# Designing an antibody Fv against a bacterial DUF1902 domain-containing protein

Target: MLSKDIRVEAFWDEEAQVWVASSDDVPGLITEADTMEHLMKKLKILIPELLQANGLLDEPGAVDIPIHLLGQWQEVIKTKSRNG

Starting Fv (heavy chain H: and light chain L:, each numbered sequentially): VH: EVQLQESGPSLVKPSQTLSLTCSVTGDSITRLQLSWIRKFPGNKLEYMGYIFANGNTLYHPSLKSRISITRDTSKNQHYLQLSSVTTEDTATYYCANEDGYYWGEGTLVTVSA VL: DIVLTQSPATLSVTPGDSVSLSCRASQSIEDYLHWYQQKSHESPRLLIKYASTLASGIPSRFSGSGSGTDFTLSINSVETEDFGMYFCQQAKKLLFTFGGGTKLEIK

The two are predicted to dock like this:
């Protein structure tokens, strides 16, 4: 198990209609998916490969990788106040 | 919408370097994991390699000594170079994103004397 | 390496028939399997992702099932536009790999 949790942040991109994930702990990780479920499926494949490519992991599957995924959604709720 | 288009020569002589360009419109290549895939005569598909958002690459082991995938983020393009080609490298070459939703139209490269 | 074996190699049918195409993986890939269609002179087109999820814009006559090592693509009432090659692809381990394909052709 890695000694440090991998933190991944995901933001909803309203224009593209996808979750976009990135992480300061995984250099080069930028990926997207239409659902959080599919995003996690991608992260499980990409994170070990990118950690290895960055020299932060000897080989995929060598250790368990604890991860925290934080999803953020920003929106303005319009409270339509209409006398007309 | 995302579009990919391969370009480059359609005929390459044996021992030369095959060089192809994938031009991407509709999104930044820094938000897409991109790959090169080729289809041989006989309908066999092979992932040749990937390029990650930080520019790191992962190559097919059989190609590792001959392949280079690079990119220019300012032009929104990524590139394939395959050195020391033989007739066995005759194939249709595609660029694609990691999800498989976006593929280029493909370009046939024939390696012939 | 994860090897995908597709069967049959060729399937000859009449428009309106319902068909099933098989993909078998050499080891469990859970549901990390995608299906692609490739018609003559076209690039591959994603049909099904993660074994059973229909990709955006794909007609509902296509469906996928299976997990682990055995997967099926089904086409209910084949249309003339459906003839071509069908490939499965594992997405469990980089580098991803493709099956050898099934040719769907008109009888």
């Amino acid at each position: 198990m890695l000694s440090k949790d991998i933190r991944v942040e995901a933001f909803w991109d309203e224009e593209a209609q996808v979750w976009v994930a990135s992480s300061d702990d995984v250099p080069g990780l930028i990926t997207e998916a239409d659902t959080m479920e599919h995003l996690m499926k991608k992260l499980k494949i990409l994170i070990p490969e990118l950690l290895q490519a960055n020299g932060l992991l000897d080989e995929p599957g060598a250790v368990d990788i604890p991860i925290h995924l934080l999803g953020q959604w920003q929106e303005v709720i319009k409270t339509k106040s209409r006398n007309g | 919408e995302v579009q990919l288009q391969e370009s480059g020569p359609s005929l390459v002589k044996p021992s030369q370097t095959l060089s192809l360009t994938c031009s991407v419109t509709g999104d930044s290549i820094t938000r897409l994991q991109l790959s090169w895939i080729r289809k041989f005569p006989g309908n066999k598909l092979e992932y040749m390699g990937y390029i990650f958002a930080n520019g790191n690459t992962l190559y097919h082991p059989s190609l590792k000594s001959r392949i280079s995938i690079t990119r220019d983020t300012s032009k929104n393009q990524h590139y394939l170079q395959l050195s020391s080609v033989t007739t066995e490298d005759t194939a249709t070459y595609y660029c694609a994103n990691e999800d498989g939703y976006y593929w280029g139209e493909g370009t046939l490269v024939t390696v012939s004397a | 390496d994860i090897v995908l074996t597709q069967s049959p190699a060729t399937l000859s049918v009449t428009p309106g028939d319902s068909v099933s195409l098989s993909c078998r993986a050499s080891q469990s890939i859970e549901d990390y399997l995608h299906w692609y269609q490739q018609k003559s002179h076209e690039s591959p087109r994603l049909l099904i992702k993660y074994a059973s999820t229909l990709a955006s814009g794909i007609p509902s006559r296509f469906s996928g099932s299976g997990s682990g090592t055995d997967f099926t693509l089904s086409i209910n009432s084949v249309e003339t536009e459906d003839f071509g090659m069908y490939f499965c692809q594992q997405a469990k381990k980089l580098l991803f790999t493709f099956g050898g394909g099934t040719k769907l052709e008109i009888k």

All structures and changes in binding described here are predictions, and none has been measured.

## L:Asp31Glu/L:Thr53Ser

L:Asp31 in CDR-L1 forms a salt bridge with target Lys41, and L:Thr53 in CDR-L2 rests against His38 (residues without a prefix belong to the target). With both mutated, the model finds binding far less likely than for the starting baseline. No reliable pose emerges, so it is unclear why such conservative changes cost so much.

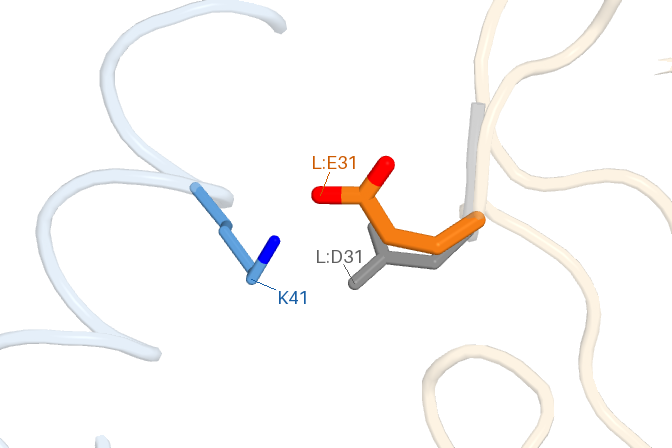
L:Asp31Glu near Lys41, overlaid on the baseline pose, with the old side chain gray, the new one orange and target residues blue. Throughout, dashed lines are the polar contacts of just the one model drawn; some don't hold up in repeat predictions, and the text doesn't count them.

## H:Phe52Gly/L:Tyr32Trp

H:Phe52 in CDR-H2 lies against Leu50, and L:Tyr32 against Lys41 and Ile45. This design is much less likely to bind, by the model, and its placement is uncertain. Glycine removes a hydrophobic side chain and tryptophan adds bulk, so either could be responsible.

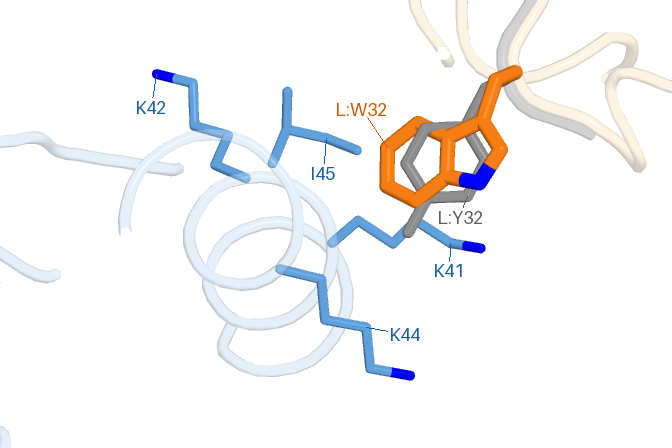
L:Tyr32Trp overlaid on the baseline pose, with Lys41, Lys42, Lys44 and Ile45.

## H:Arg31Tyr/H:Asn56Leu

H:Arg31 in CDR-H1 only grazes Ile30, while H:Asn56 in CDR-H2 hydrogen-bonds to Asn54. The model rates the pair more likely to bind, and it becomes the baseline. The tyrosine packs against Ile30, which H:Ala53 now leaves, and the leucine covers target Ala53 and Asn54. Added nonpolar contact may explain the gain.

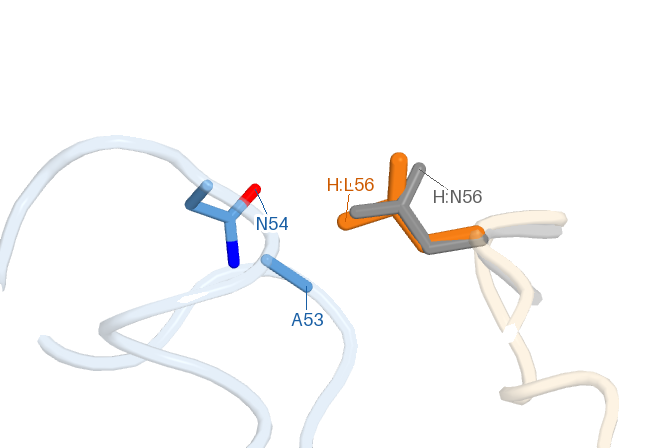
H:Asn56Leu beside target Ala53 and Asn54.

## H:Thr30Ser/L:Tyr32Lys

H:Thr30 brushes Ile30. In this baseline, L:Tyr32 hydrogen-bonds to the Lys41 backbone as well as contacting Lys41 and Ile45. Predicted binding becomes far less likely, with no dependable pose. A positive charge beside the target's lysines is a plausible cause.

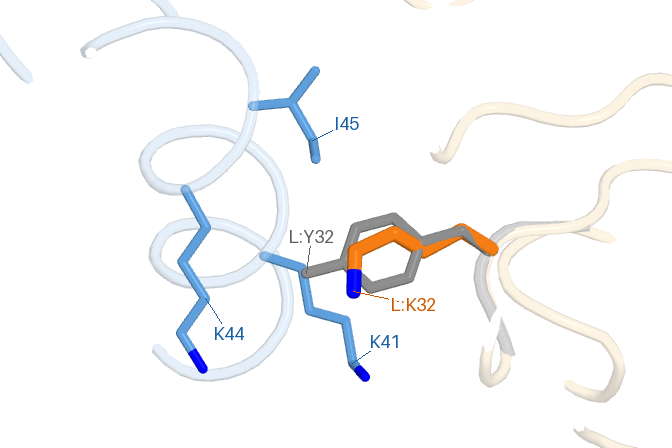
L:Tyr32Lys overlaid on the baseline pose, near Lys41, Lys44 and Ile45.

## H:Glu98Asn/L:Thr53Tyr

H:Glu98 in CDR-H3 hydrogen-bonds to Thr31 and forms a salt bridge with Lys42, while L:Thr53 touches His38. By the model, the design is less likely to bind. The asparagine holds no stable contact. The tyrosine keeps His38 and bonds to Glu37, and H:Gln33 picks up Thr31, but H:Asp27 nears the like-charged Glu32. The lost salt bridge probably outweighs the new bonds.

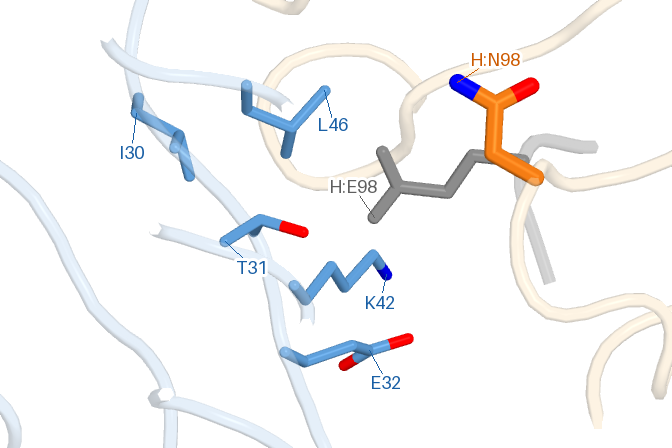
H:Glu98Asn with Thr31, Lys42 and neighboring target residues.

## H:Glu98Gln/L:Lys92Ala

Glutamine keeps the shape of H:Glu98, the partner of Thr31 and Lys42, but drops its charge. L:Lys92 in CDR-L3 scarcely reaches Ile45. The modelled chance of binding falls sharply, and no convincing pose is found. Suspicion again rests on removing the charge opposite Lys42.

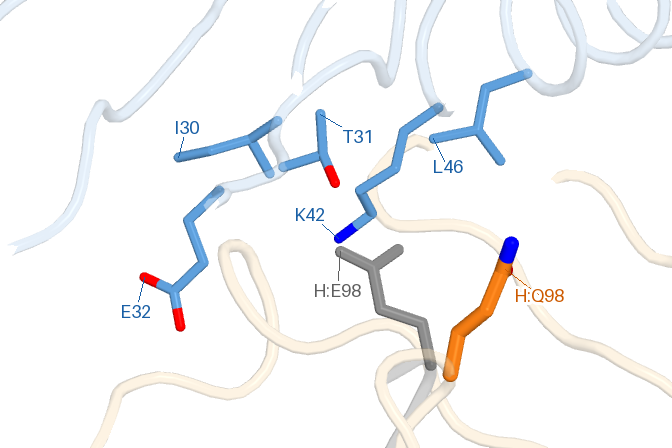
H:Glu98Gln overlaid on the baseline pose, near Thr31 and Lys42.

## H:Leu58Gln/L:Tyr32Phe

H:Leu58 in CDR-H2 lightly touches Glu49, and L:Tyr32 has its packing and its bond to the Lys41 backbone. The model judges this design far less likely to bind. The glutamine gains a hydrogen bond to Glu49, while the phenylalanine keeps the packing but loses the backbone bond. Trading one bond for another does not readily explain so large a drop.

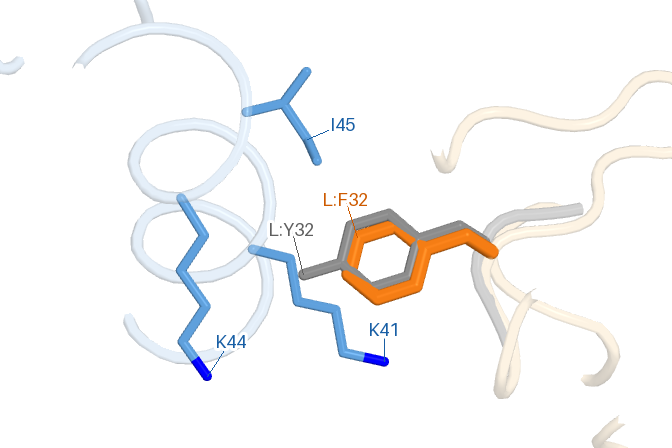
L:Tyr32Phe beside Lys41, Lys44 and Ile45.

## L:Lys92Met/L:Leu94Glu

In CDR-L3, L:Lys92 skims Ile45 and L:Leu94 sits against Ile45 and Glu49. Binding is much less likely in the model. The methionine stays peripheral, and L:Phe96 gains contact with Ile45. The glutamate retains the leucine's contacts but brings a negative charge close to Glu49, so repulsion is the likely problem.

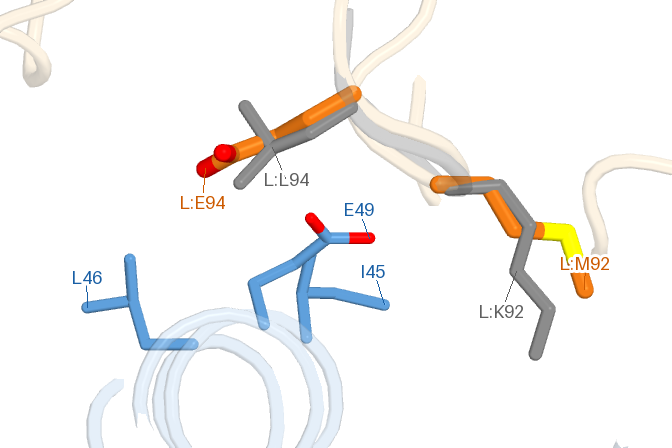
L:Leu94Glu and L:Lys92Met with Ile45, Leu46 and Glu49.

## H:Phe52Met/L:Tyr32Trp

The ring of H:Phe52 on Leu50 gives way to a flexible chain, and L:Tyr32, on Lys41 and Ile45, to a larger ring. The prediction is that binding is far less likely, without a trustworthy pose. Tryptophan is common to this design and the earlier glycine one, but both also remove H:Phe52, so the causes remain entangled.

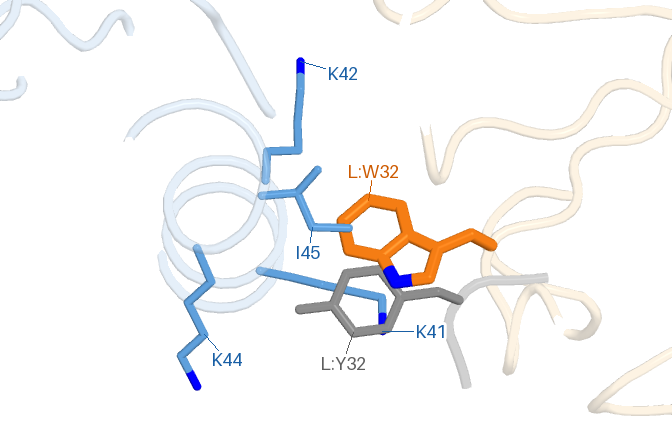
L:Tyr32Trp among Lys41, Lys42, Lys44 and Ile45.

## H:Tyr31Ser/H:Leu56Val

Two side chains shrink: H:Tyr31, which contacts Ile30, and H:Leu56, which contacts Ala53 and Asn54. The model sees binding as about equally likely, and the baseline stays. Serine hardly reaches Ile30 and valine keeps only Ala53. However, H:Ala53 returns to Ile30 and H:Asn54 bonds to target Asn54, so neighbors seem to compensate.

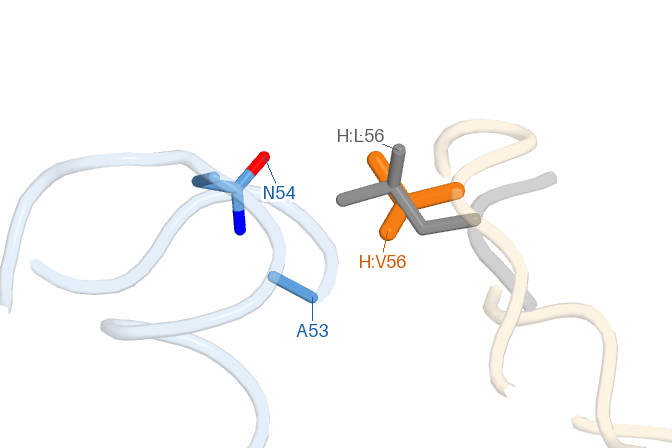
H:Leu56Val beside target Ala53 and Asn54.

## L:Lys49Tyr/L:Lys92Ala

The framework residue L:Lys49 forms a salt bridge with Asp34 and leans on His38, while L:Lys92 is at the fringe of Ile45. The predicted likelihood of binding is essentially unchanged, so neither mutation is kept. Tyrosine hydrogen-bonds to Asp34 and packs against both partners, apparently replacing the salt bridge adequately. The alanine remains peripheral, and its tolerance here points to H:Glu98Gln as the cause of the earlier drop.

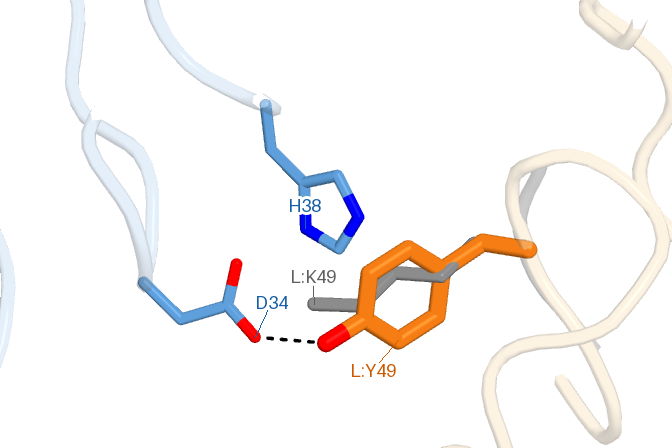
L:Lys49Tyr with Asp34 and His38.

## L:Tyr32Glu/L:Leu94Phe

L:Tyr32 contacts Lys41 and Ile45, and L:Leu94 contacts Ile45 and Glu49. This pair is far less likely to bind, according to the model, and yields no reliable pose. Glutamate might complement Lys41, but it gives up nonpolar surface beside Ile45, and the phenylalanine may crowd the same helix.

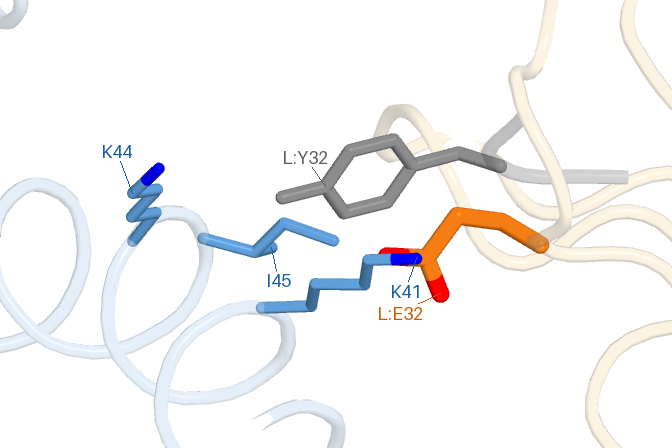
L:Tyr32Glu near Lys41, Lys44 and Ile45.

## H:Thr30Arg/L:Tyr32Met

H:Thr30 makes marginal contact with Ile30, and L:Tyr32 packs on Lys41 and Ile45 and bonds to the Lys41 backbone. Here the model makes binding more likely, and both mutations enter the baseline. Arginine stays marginal, methionine keeps only the Lys41 packing, and H:Asn54 gains a bond to the Pro27 backbone. The tyrosine's hydrogen bond is evidently dispensable. A flexible, uncharged chain may suit this site, though the contacts do not show which mutation helps.

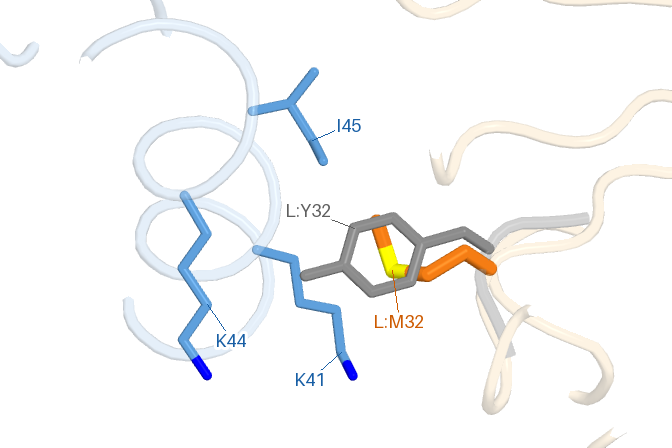
L:Tyr32Met beside Lys41, Lys44 and Ile45.

## H:Phe52Tyr/L:Leu94Asp

H:Phe52 covers Leu50, and L:Leu94 lies on Ile45 and Glu49. The resulting design is less likely to bind in the model. Tyrosine keeps Leu50 and hydrogen-bonds to Glu49, and H:Asn54 adds packing on Pro27. The aspartate bonds to Glu49 through its backbone, but loses Ile45 and puts like charges together. As with glutamate here, repulsion probably dominates.

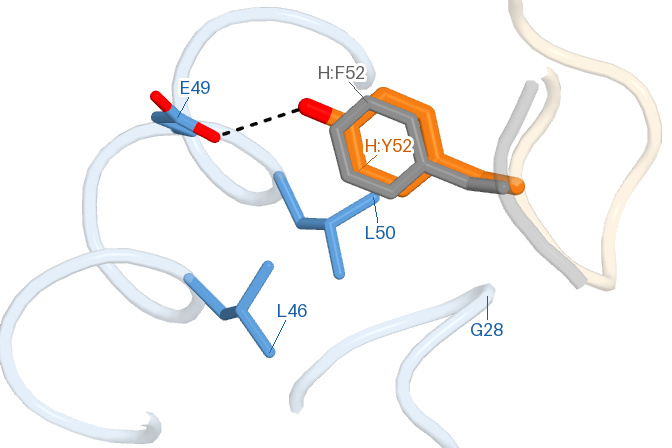
H:Phe52Tyr with Gly28, Leu46, Glu49 and Leu50.

## H:Tyr31Leu/L:Lys92Thr

In the current baseline, H:Tyr31 hydrogen-bonds to Asp13 and packs against Val20 and Ile30, while L:Lys92 just reaches Ile45. The model finds the design about as likely to bind, and the baseline is retained. Leucine makes no lasting contact and threonine remains marginal. As the serine design also suggests, the tyrosine's contacts appear to be optional.

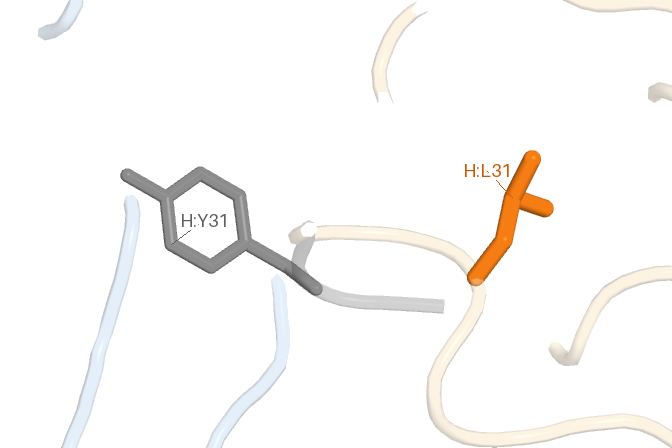
H:Tyr31Leu, with the old binder overlaid on the new pose and no target residue close enough to draw.

## L:Thr53Asp/L:Ala91Trp

L:Thr53 rests on His38, and L:Ala91 in CDR-L3 has only a glancing contact with Ile45. Binding becomes more likely by the model, and both mutations are kept. Aspartate adds a hydrogen bond to His38, while tryptophan spreads across Lys42, Ile45 and Leu46. L:Met32 now reaches Ile45, L:Leu94 exchanges Ile45 for a backbone bond to Glu49, and H:Ser28 bonds to Glu15. The large ring plausibly fills unused space along the helix, but the aspartate may share the credit.

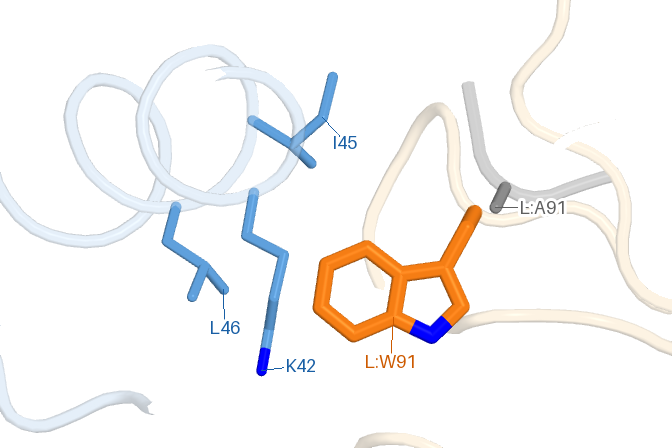
L:Ala91Trp against Lys42, Ile45 and Leu46.

## The final design

The best design overall carries H:Thr30Arg/H:Arg31Tyr/H:Asn56Leu/L:Tyr32Met/L:Thr53Asp/L:Ala91Trp. The model places it confidently and finds it far more likely to bind than the starting Fv.

Final Fv: VH: EVQLQESGPSLVKPSQTLSLTCSVTGDSIRYLQLSWIRKFPGNKLEYMGYIFANGLTLYHPSLKSRISITRDTSKNQHYLQLSSVTTEDTATYYCANEDGYYWGEGTLVTVSA VL: DIVLTQSPATLSVTPGDSVSLSCRASQSIEDMLHWYQQKSHESPRLLIKYASDLASGIPSRFSGSGSGTDFTLSINSVETEDFGMYFCQQWKKLLFTFGGGTKLEIK

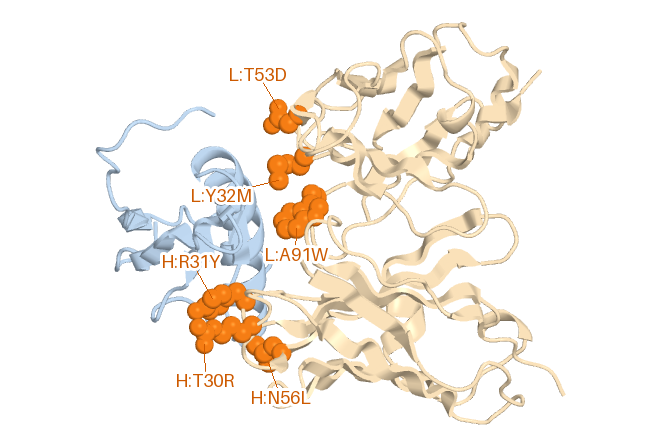
The final complex, with the target pale blue, the binder pale orange and the mutated side chains as orange spheres.

## What this target wants from a binder

The predictions favor acidic side chains facing the target helix's lysines: H:Glu98 and H:Asp99 at Lys42, and L:Asp31 at Lys41. Along the same helix they favor nonpolar cover, with L:Trp91, L:Met32 and L:Phe96 around Ile45, and H:Phe52 on Leu50. His38 is met by L:Tyr50 and a hydrogen-bonding L:Asp53, while Asp34 accepts lysine or tyrosine at L:49. CDR-H2 holds the Pro27–Gly28 loop through H:Ala53 and H:Asn54. Positions H:31, H:56 and L:92 appear more forgiving.

The predictions disfavor neutralizing H:Glu98 or placing an acid at L:94, next to Glu49. At L:32, methionine is the only replacement found in an improved design, whereas tryptophan, phenylalanine, lysine and glutamate all occur in much poorer ones. Because every mutation has a partner, these preferences remain inferences about individual positions.